The binder covered a helical surface of Cmr5, a protein associated with the CRISPR type III-B/RAMP module in Aquificae. Much of this surface came from a stretch near the C-terminus, where tyrosines lay among basic and aliphatic side chains, and the rest from helices earlier in the chain.

The target sequence was: MNSQKLDNIEALTSKIAFEIVSKIQESKDKTKLKNLIDKSLGILSNNGIYAYYVFIISQKEEAIQIFLDELEEIFNIAKPNDKEYSHQNREEYFQLLSENLHKLLFIKQLLEKTLIYARYHAKALGD

The binder, a nanobody of 123 residues, began as: DVQLVESGGGLVQPGGSLRLSCAASGFTISSYTMGWFRQAPGKEREFIGAIEPGRGTLFYAISEKGRFTISRDNSKNTLYLQMNSLRPEDTAVYYCAKLNVYDGGGDDEEDYWGQGTLVTVSS

Computed backbone of the complex, before any changes:
């Protein structure tokens, strides 16, 4: 088992969770965005990563940036068909990811962990 | 009325241990997500860890991994934080909380916080 690689992944999910909450705290819509952490996590856990993507892409641009683009480093851990995630190719990335069950489940788990940590970090800061 | 009362704080030397308690009333702790948080002087409050309802799945902040343990005693309706290998940077007011976690219900319940208990780690 590669313990250094696992530690790097845990550090990455923690770092991104702090970055998400930091951007939320800078927003005029911070209460709405904090609530979106929980709502998007529920959709992810119950309906999967493509449902998460569809839900987030239907939101305002600020939410799309926070809940997709801030997660770029996580998405790029698994590059379906060597396709990198970027804000210009979101749809193609998730379509390809959905065709690769192993990468899909791996990214789902990392995204869930990141959002769970973001939830609790956001709650620590209060309203 | 929801009430959370933390206790067990105090002065401890570096390397020492403390167990904090959070006595809950007005609700059943095993039915809700419960968390531990802390706020050091001049800093924002930070997350330590949480225990989810039911079977009690645990989530810890990565910075506290391995030193702190969350548990609960449902018969006493009490949440615990066991802290080991304490360092001066662990000096803070420690809070327990009943956390409102949205899962599609749409309820307007708020998080509830205890008053806090002070832990001082100093020689």
């Amino acid at each position: 088992m590669n313990s250094q690689k696992l530690d790097n992944i845990e550090a990455l999910t923690s770092k991104i969770a702090f970055e998400i909450v930091s951007k939320i705290q800078e927003s005029k819509d911070k209460t709405k965005l904090k609530n979106l952490i929980d709502k998007s996590l529920g959709i992810l856990s119950n309906n999967g990563i493509y449902a998460y993507y569809v839900f987030i892409i239907s939101q305002k641009e600020e939410a799309i940036q926070i809940f997709l683009d801030e997660l770029e480093e996580i998405f790029n851990i698994a590059k379906p068909n060597d396709k990198e995630y970027s804000h210009q190719n979101r749809e193609e990335y998730f379509q390809l990811l959905s065709e690769n069950l192993h990468k899909l489940l791996f990214i789902k788990q990392l995204l869930e962990k990141t959002l769970i940590y973001a939830r609790y970090h956001a709650k620590a800061l209060g309203d | 009325d929801v009430q959370l009362v933390e206790s067990g704080g105090g002065l401890v030397q570096p390397g020492g241990s403390l167990r904090l308690s959070c006595a809950a009333s007005g609700f059943t702790i095993s039915s809700y997500t419960m968390g531990w948080f802390r706020q050091a002087p001049g800093k924002e409050r930070e997350f330590i860890g949480a225990i989810e309802p039911g079977r009690g799945t645990l989530f810890y902040a990565i910075s506290e991994k391995g030193r702190f343990t969350i548990s609960r005693d449902n018969s006493k309706n009490t949440l615990y934080l066991q802290m080991n290998s304490l360092r001066p940077e662990d000096t803070a007011v420690y809070y327990c909380a009943k956390l409102n976690v949205y899962d599609g219900g749409g309820d307007d319940e708020e998080d509830y916080w205890g008053q806090g208990t002070l832990v001082t780690v100093s020689s």

Residues are numbered sequentially along each chain, not by an antibody scheme. However plausible they seem, the structures and binding effects described here were all computed, not measured.

In the starting model, binder residues T33, F47, A50, F59 and L99 gathered around target Y120. Target K123 lay against the binder's F37, L99 and W113, formed a salt bridge with its D111 and hydrogen bonded to the backbone of its N100. In CDR3, the third binding loop, V101 rested on target R119, and Y102 on target D38 and K39. Each trial altered the running best, which at first was this design.

The first trial made two substitutions in CDR3, L99T and V101I, and ranked far worse than the start. The variant could not be placed on the target with confidence, so its contacts were unknown. Threonine is shorter and more polar than leucine and may have filled the space beside target Y120 and K123 poorly, although the larger isoleucine could also have crowded target R119.

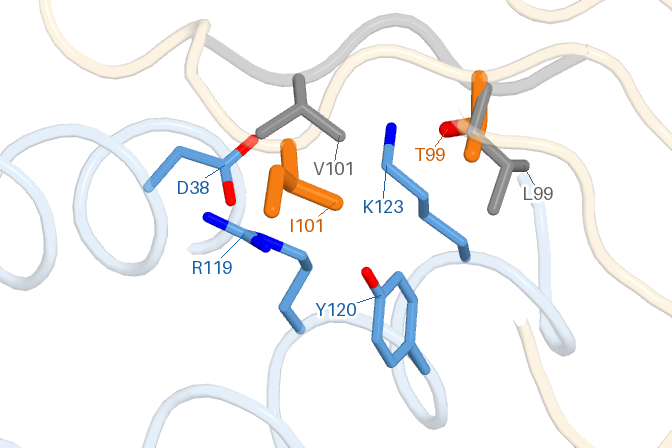
L99T and V101I are laid onto the earlier pose near target D38, R119, Y120 and K123, with old side chains in gray, new ones in orange and target residues in blue. Dashes in these pictures mark polar contacts in a single prediction; the discussion ignores those that don't recur across predictions.

In the second trial, which combined T33I in CDR1, E52M in CDR2 and D111Y in CDR3, the modelled interface deteriorated sharply. No reliable pose emerged. Binder T33 had touched target Y120, E52 had grazed target R119 and Y120, and D111 had paired with target K123. Removing two acids from beside basic residues was a plausible cost, but the substitutions could not be judged separately.

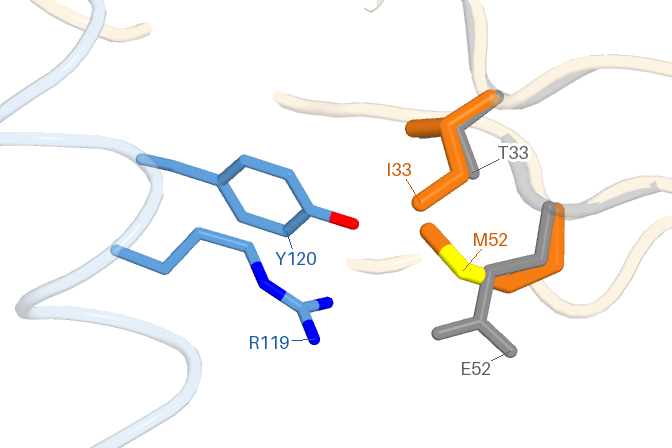
T33I and E52M are laid onto the earlier pose beside target R119 and Y120.

L99D and Y102N, the CDR3 pair of the third trial, were predicted to weaken binding greatly, and the start remained the running best. Again the placement was uncertain. Aspartate put a charge where leucine had offered a nonpolar surface to target Y120 and K123, while asparagine lacked the ring that had lain against target D38 and K39. Either could have mattered.

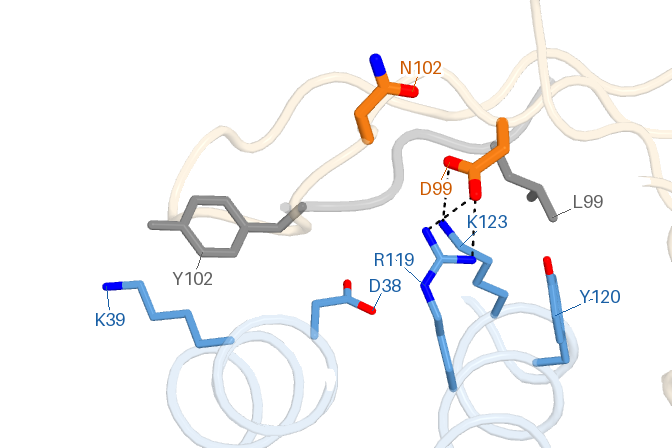
L99D and Y102N are shown with target D38, K39, R119, Y120 and K123.

The fourth trial introduced N100S and D108N into CDR3 and ranked better, so both were carried forward. Serine preserved the hydrogen bond to target K123, which came from the binder's backbone, and position 108 had no persistent contact before or after. Binder framework residue R45 gained packing against target A124. These small differences did not clearly explain the gain.

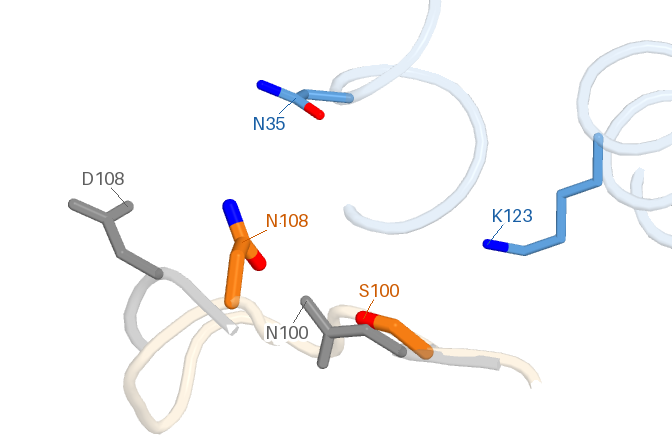
N100S and D108N are shown with target N35 and K123.

With T57A in CDR2 and Y102D in CDR3, the fifth trial was expected to reduce affinity, and the pair was dropped. Binder Y102 had leaned on target D38 and bonded to it through the backbone, whereas the aspartate only brushed it. Packing also lapsed between binder R45 and target A124, and between binder W113 and target K123. Position 57 made no lasting contact in either form, though an indirect effect remained possible.

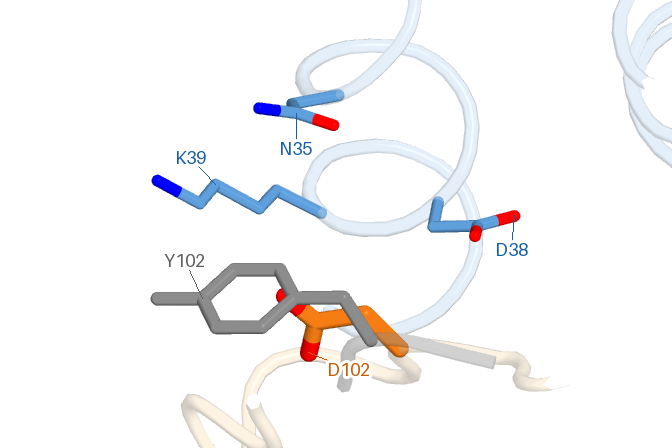
Y102D appears beside target N35, D38 and K39.

The sixth trial paired Y102D with its neighbour D103E. The modelled interface improved, and this became the running best. Binder D103 had found no steady partner, but glutamate, one methylene longer, lay against target D38, L41 and G42 and formed a salt bridge with target R119. This time D102 retained the backbone bond to target D38, although binder R45 again lost its packing. The added reach at 103 was the likeliest source of the gain, and Y102D may merely have been tolerated.

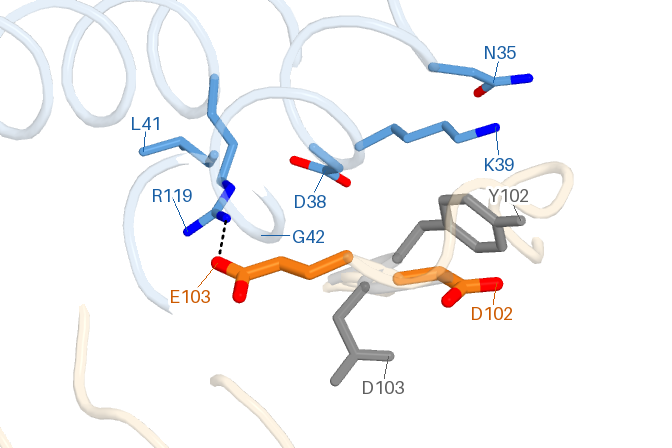
D103E and Y102D are shown among target N35, D38, K39, L41, G42 and R119.

I29V in CDR1, with G104S and E109T in CDR3, made up the seventh trial, which was predicted to strengthen binding. All three were kept. None of these positions engaged the target steadily, before or after, yet the loop's contacts shifted. Binder D107 now met target N35 and formed a salt bridge with target K39, and the backbone of binder N108 bonded to target N35, while D102 lost its bond to target D38. The substitutions may have favored a different loop conformation.

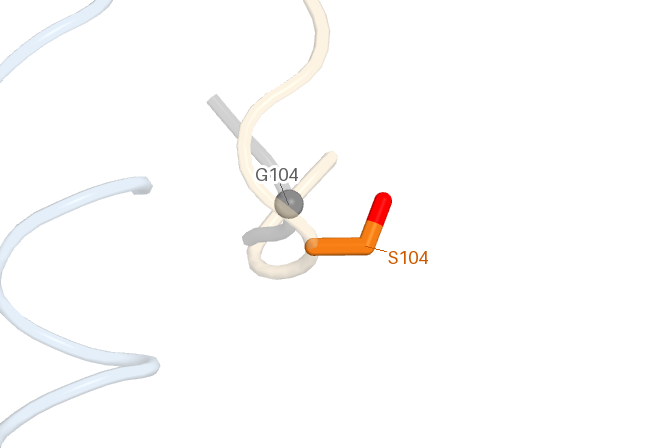
G104S is shown with no target residue near enough to be drawn.

The eighth trial, S100A with G106E in CDR3, ranked worse than this new running best. Alanine maintained the backbone bond to target K123, but glutamate lost the glycine's faint contact with target K39. Binder D107 let go of target N35 and K39, and N108 lost its bond to target N35. Glycine permits backbone angles that other residues resist, so replacing it may have displaced the loop.

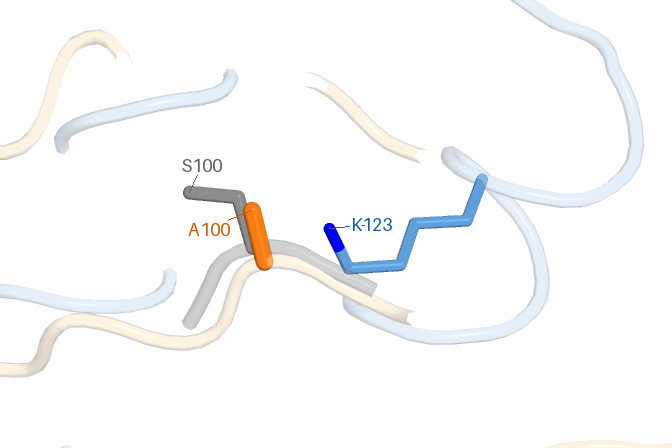
S100A appears beside target K123.

The ninth trial placed two tyrosines in CDR3, D107Y and N108Y, and was expected to reduce affinity greatly. Neither ring found a stable contact. The salt bridge to target K39 and the hydrogen bonds to target N35 and D38 disappeared, suggesting that small polar side chains suited this patch better. The framework shifted too, with binder I62 moving from target E10 to S14 and binder F47 reaching target H121.

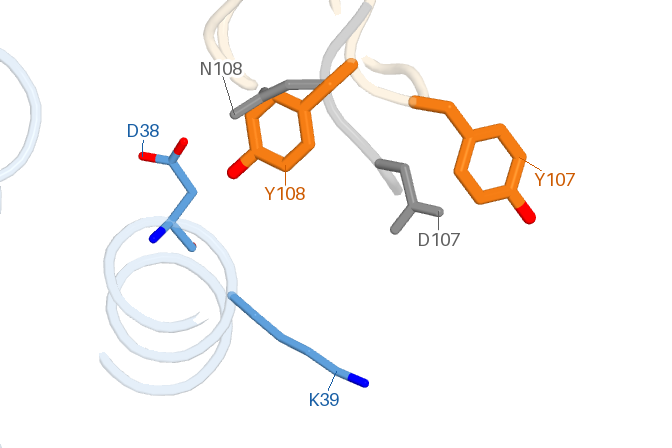
D107Y and N108Y are shown near target D38 and K39, with the old binder laid onto the new pose.

When the tenth trial combined the reversion S100N with V101R, the modelled interface deteriorated severely. Position 100 still bonded to target K123, but the valine that had rested against target R119 gave way to a side chain of the same positive charge as that arginine. Repulsion was a likely cause. A new hydrogen bond from binder E52 to target Y120 did not compensate, and other contacts lapsed, including that of binder E103 with target D38.

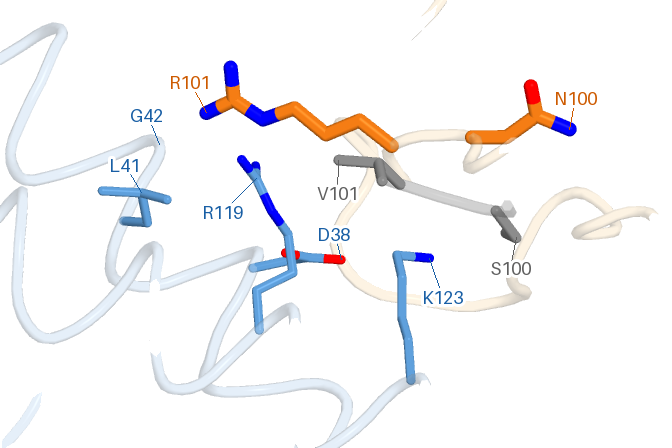
V101R and S100N are shown with target D38, L41, G42, R119 and K123.

The eleventh trial changed CDR3 by V101H, D102N and D107Q, and was predicted to weaken binding. Histidine hydrogen bonded to target R119 and touched target Y120 as well, and N102 recovered the backbone bond to target D38. Neutral Q107, however, lost the aspartate's hold on target N35 and K39, and binder N108 lost its hydrogen bonds. Gains early in the loop were apparently outweighed by losses farther along.

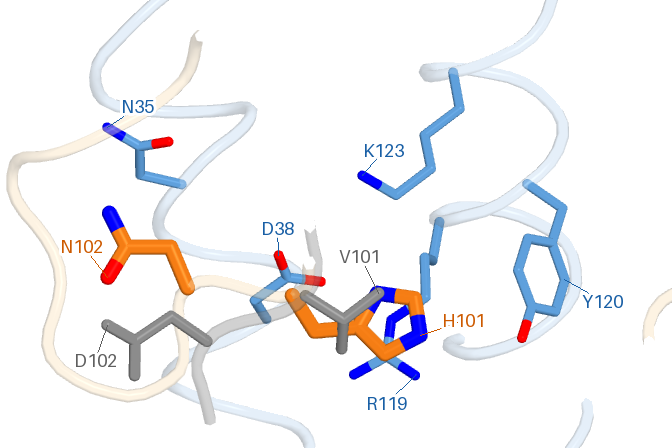
V101H and D102N appear with target N35, D38, R119, Y120 and K123.

E103G, G105Q and E110K, all in CDR3, ranked worse in the twelfth trial. Glycine had no side chain with which to reach target L41, G42 or R119, and neither Q105 nor K110 supplied a replacement contact. The links from binder D107 and N108 to target N35 also vanished, along with the salt bridge to target K39. The result fitted an anchoring role for E103 without isolating it.

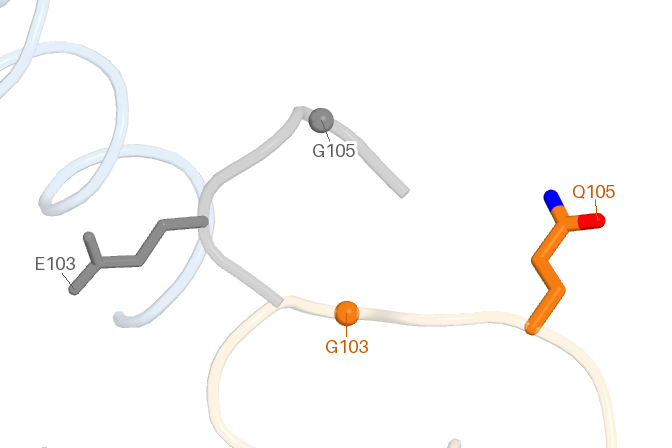
E103G and G105Q are shown with the old binder laid onto the new pose and no target residue close enough to draw.

The thirteenth trial joined F59I in CDR2 to G105D in CDR3, and the modelled interface deteriorated. The phenylalanine had spanned target K113, I116, Y117 and Y120, whereas isoleucine reached only I116 and Y120, suggesting that the breadth of the ring mattered. Binder D105 found no partner, and the loop's contacts with target N35 were lost, which offered a second possible cause.

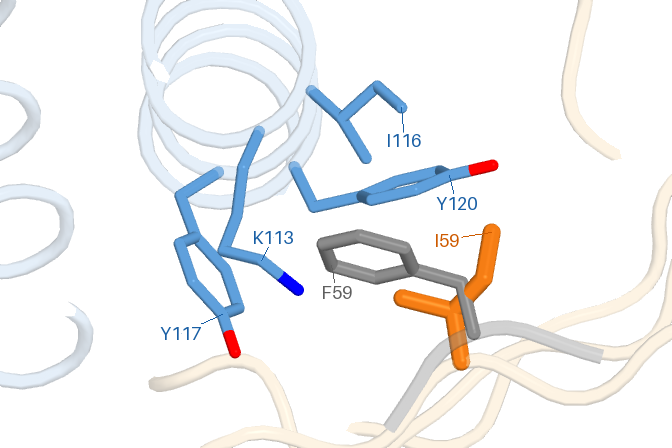
F59I is shown against target K113, I116, Y117 and Y120.

In the fourteenth trial, the CDR3 substitutions E103R and G106D were expected to reduce affinity. Arginine still touched target G42, but it set a positive charge beside target R119 where there had been a salt bridge, so length alone seemed insufficient. D106 stayed clear of the target, and binder D107 again came away from target N35 and K39.

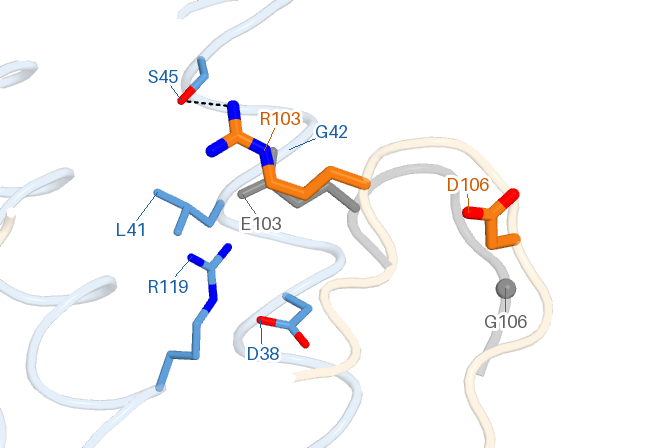
E103R and G106D appear with target D38, L41, G42, S45 and R119.

The fifteenth trial, T33K in CDR1 with V101I in CDR3, ranked far worse. Lysine exchanged the threonine's contact with target Y120 for a probably repulsive approach to target R119. Isoleucine, though only slightly larger than valine, did not maintain the contact with target R119. Farther along CDR3, the salt bridge of D107 and the hydrogen bonds of N108 were lost as well.

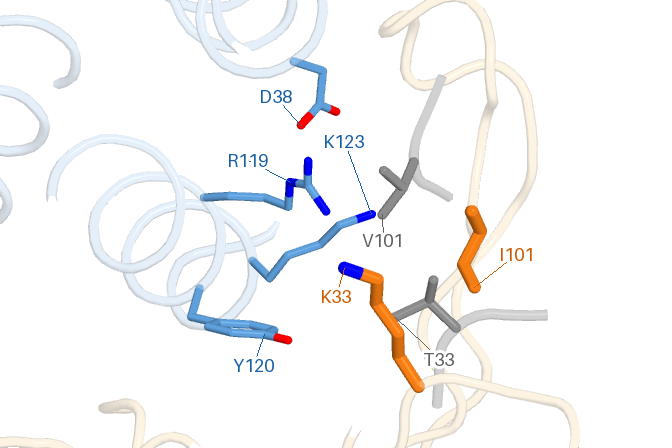
T33K and V101I are shown with target D38, R119, Y120 and K123.

A50V in CDR2 and G105L in CDR3 formed the sixteenth trial, which was predicted to weaken binding. Valine still met target Y120, and leucine gained both packing and a backbone hydrogen bond with target K39. However, binder F37 lost contact with target K123, and binder N108 lost its bond to target N35. The extra bulk may have improved one local fit at the expense of others.

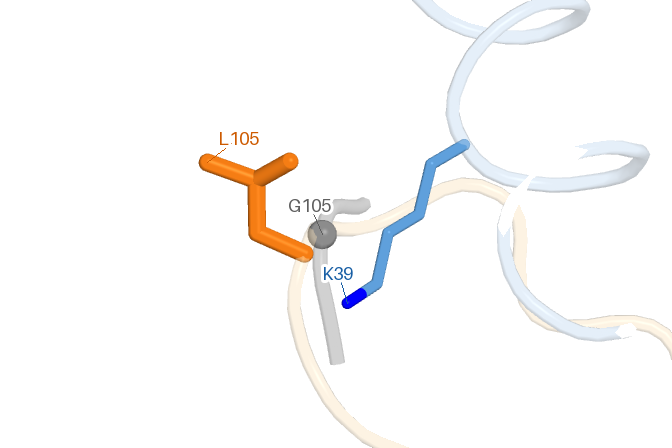
G105L appears beside target K39.

The best design overall came from the seventh trial. It carried I29V, N100S, Y102D, D103E, G104S, D108N and E109T, ranked far better than the start, and had a confidently predicted interface.

Its sequence was: DVQLVESGGGLVQPGGSLRLSCAASGFTVSSYTMGWFRQAPGKEREFIGAIEPGRGTLFYAISEKGRFTISRDNSKNTLYLQMNSLRPEDTAVYYCAKLSVDESGGDNTEDYWGQGTLVTVSS

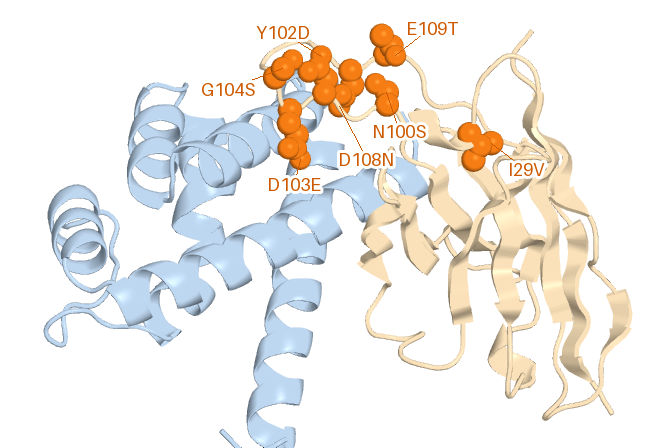
The whole final complex is shown with the target in pale blue, the binder in pale orange and the side chains that differ from the start as orange spheres.

Taken together, the predictions favored a binder that enclosed target Y120 with uncharged side chains: small ones at 33 and 50, aromatic rings at 47 and 59, and leucine at 99. Target K123 was held by binder F37, L99 and W113, the backbone at 100 and an acid at 111. Untested framework contacts completed the site, with binder E44 and R45 at target L125 and A124, and binder I62 and K65 at target E10.

In CDR3, the predictions favored a compact valine at 101, a glutamate at 103 long enough to reach target R119, and aspartate and asparagine at 107 and 108 facing target N35, D38 and K39. They disfavored variants with positive charge at binder positions 33, 101 or 103, polar residues at 99, large rings at 107 and 108, or replacements for the glycines at 105 and 106. Because substitutions always came in groups, each of these preferences remained an inference, but new contacts repeatedly failed to pay off in the models when established ones were lost around them.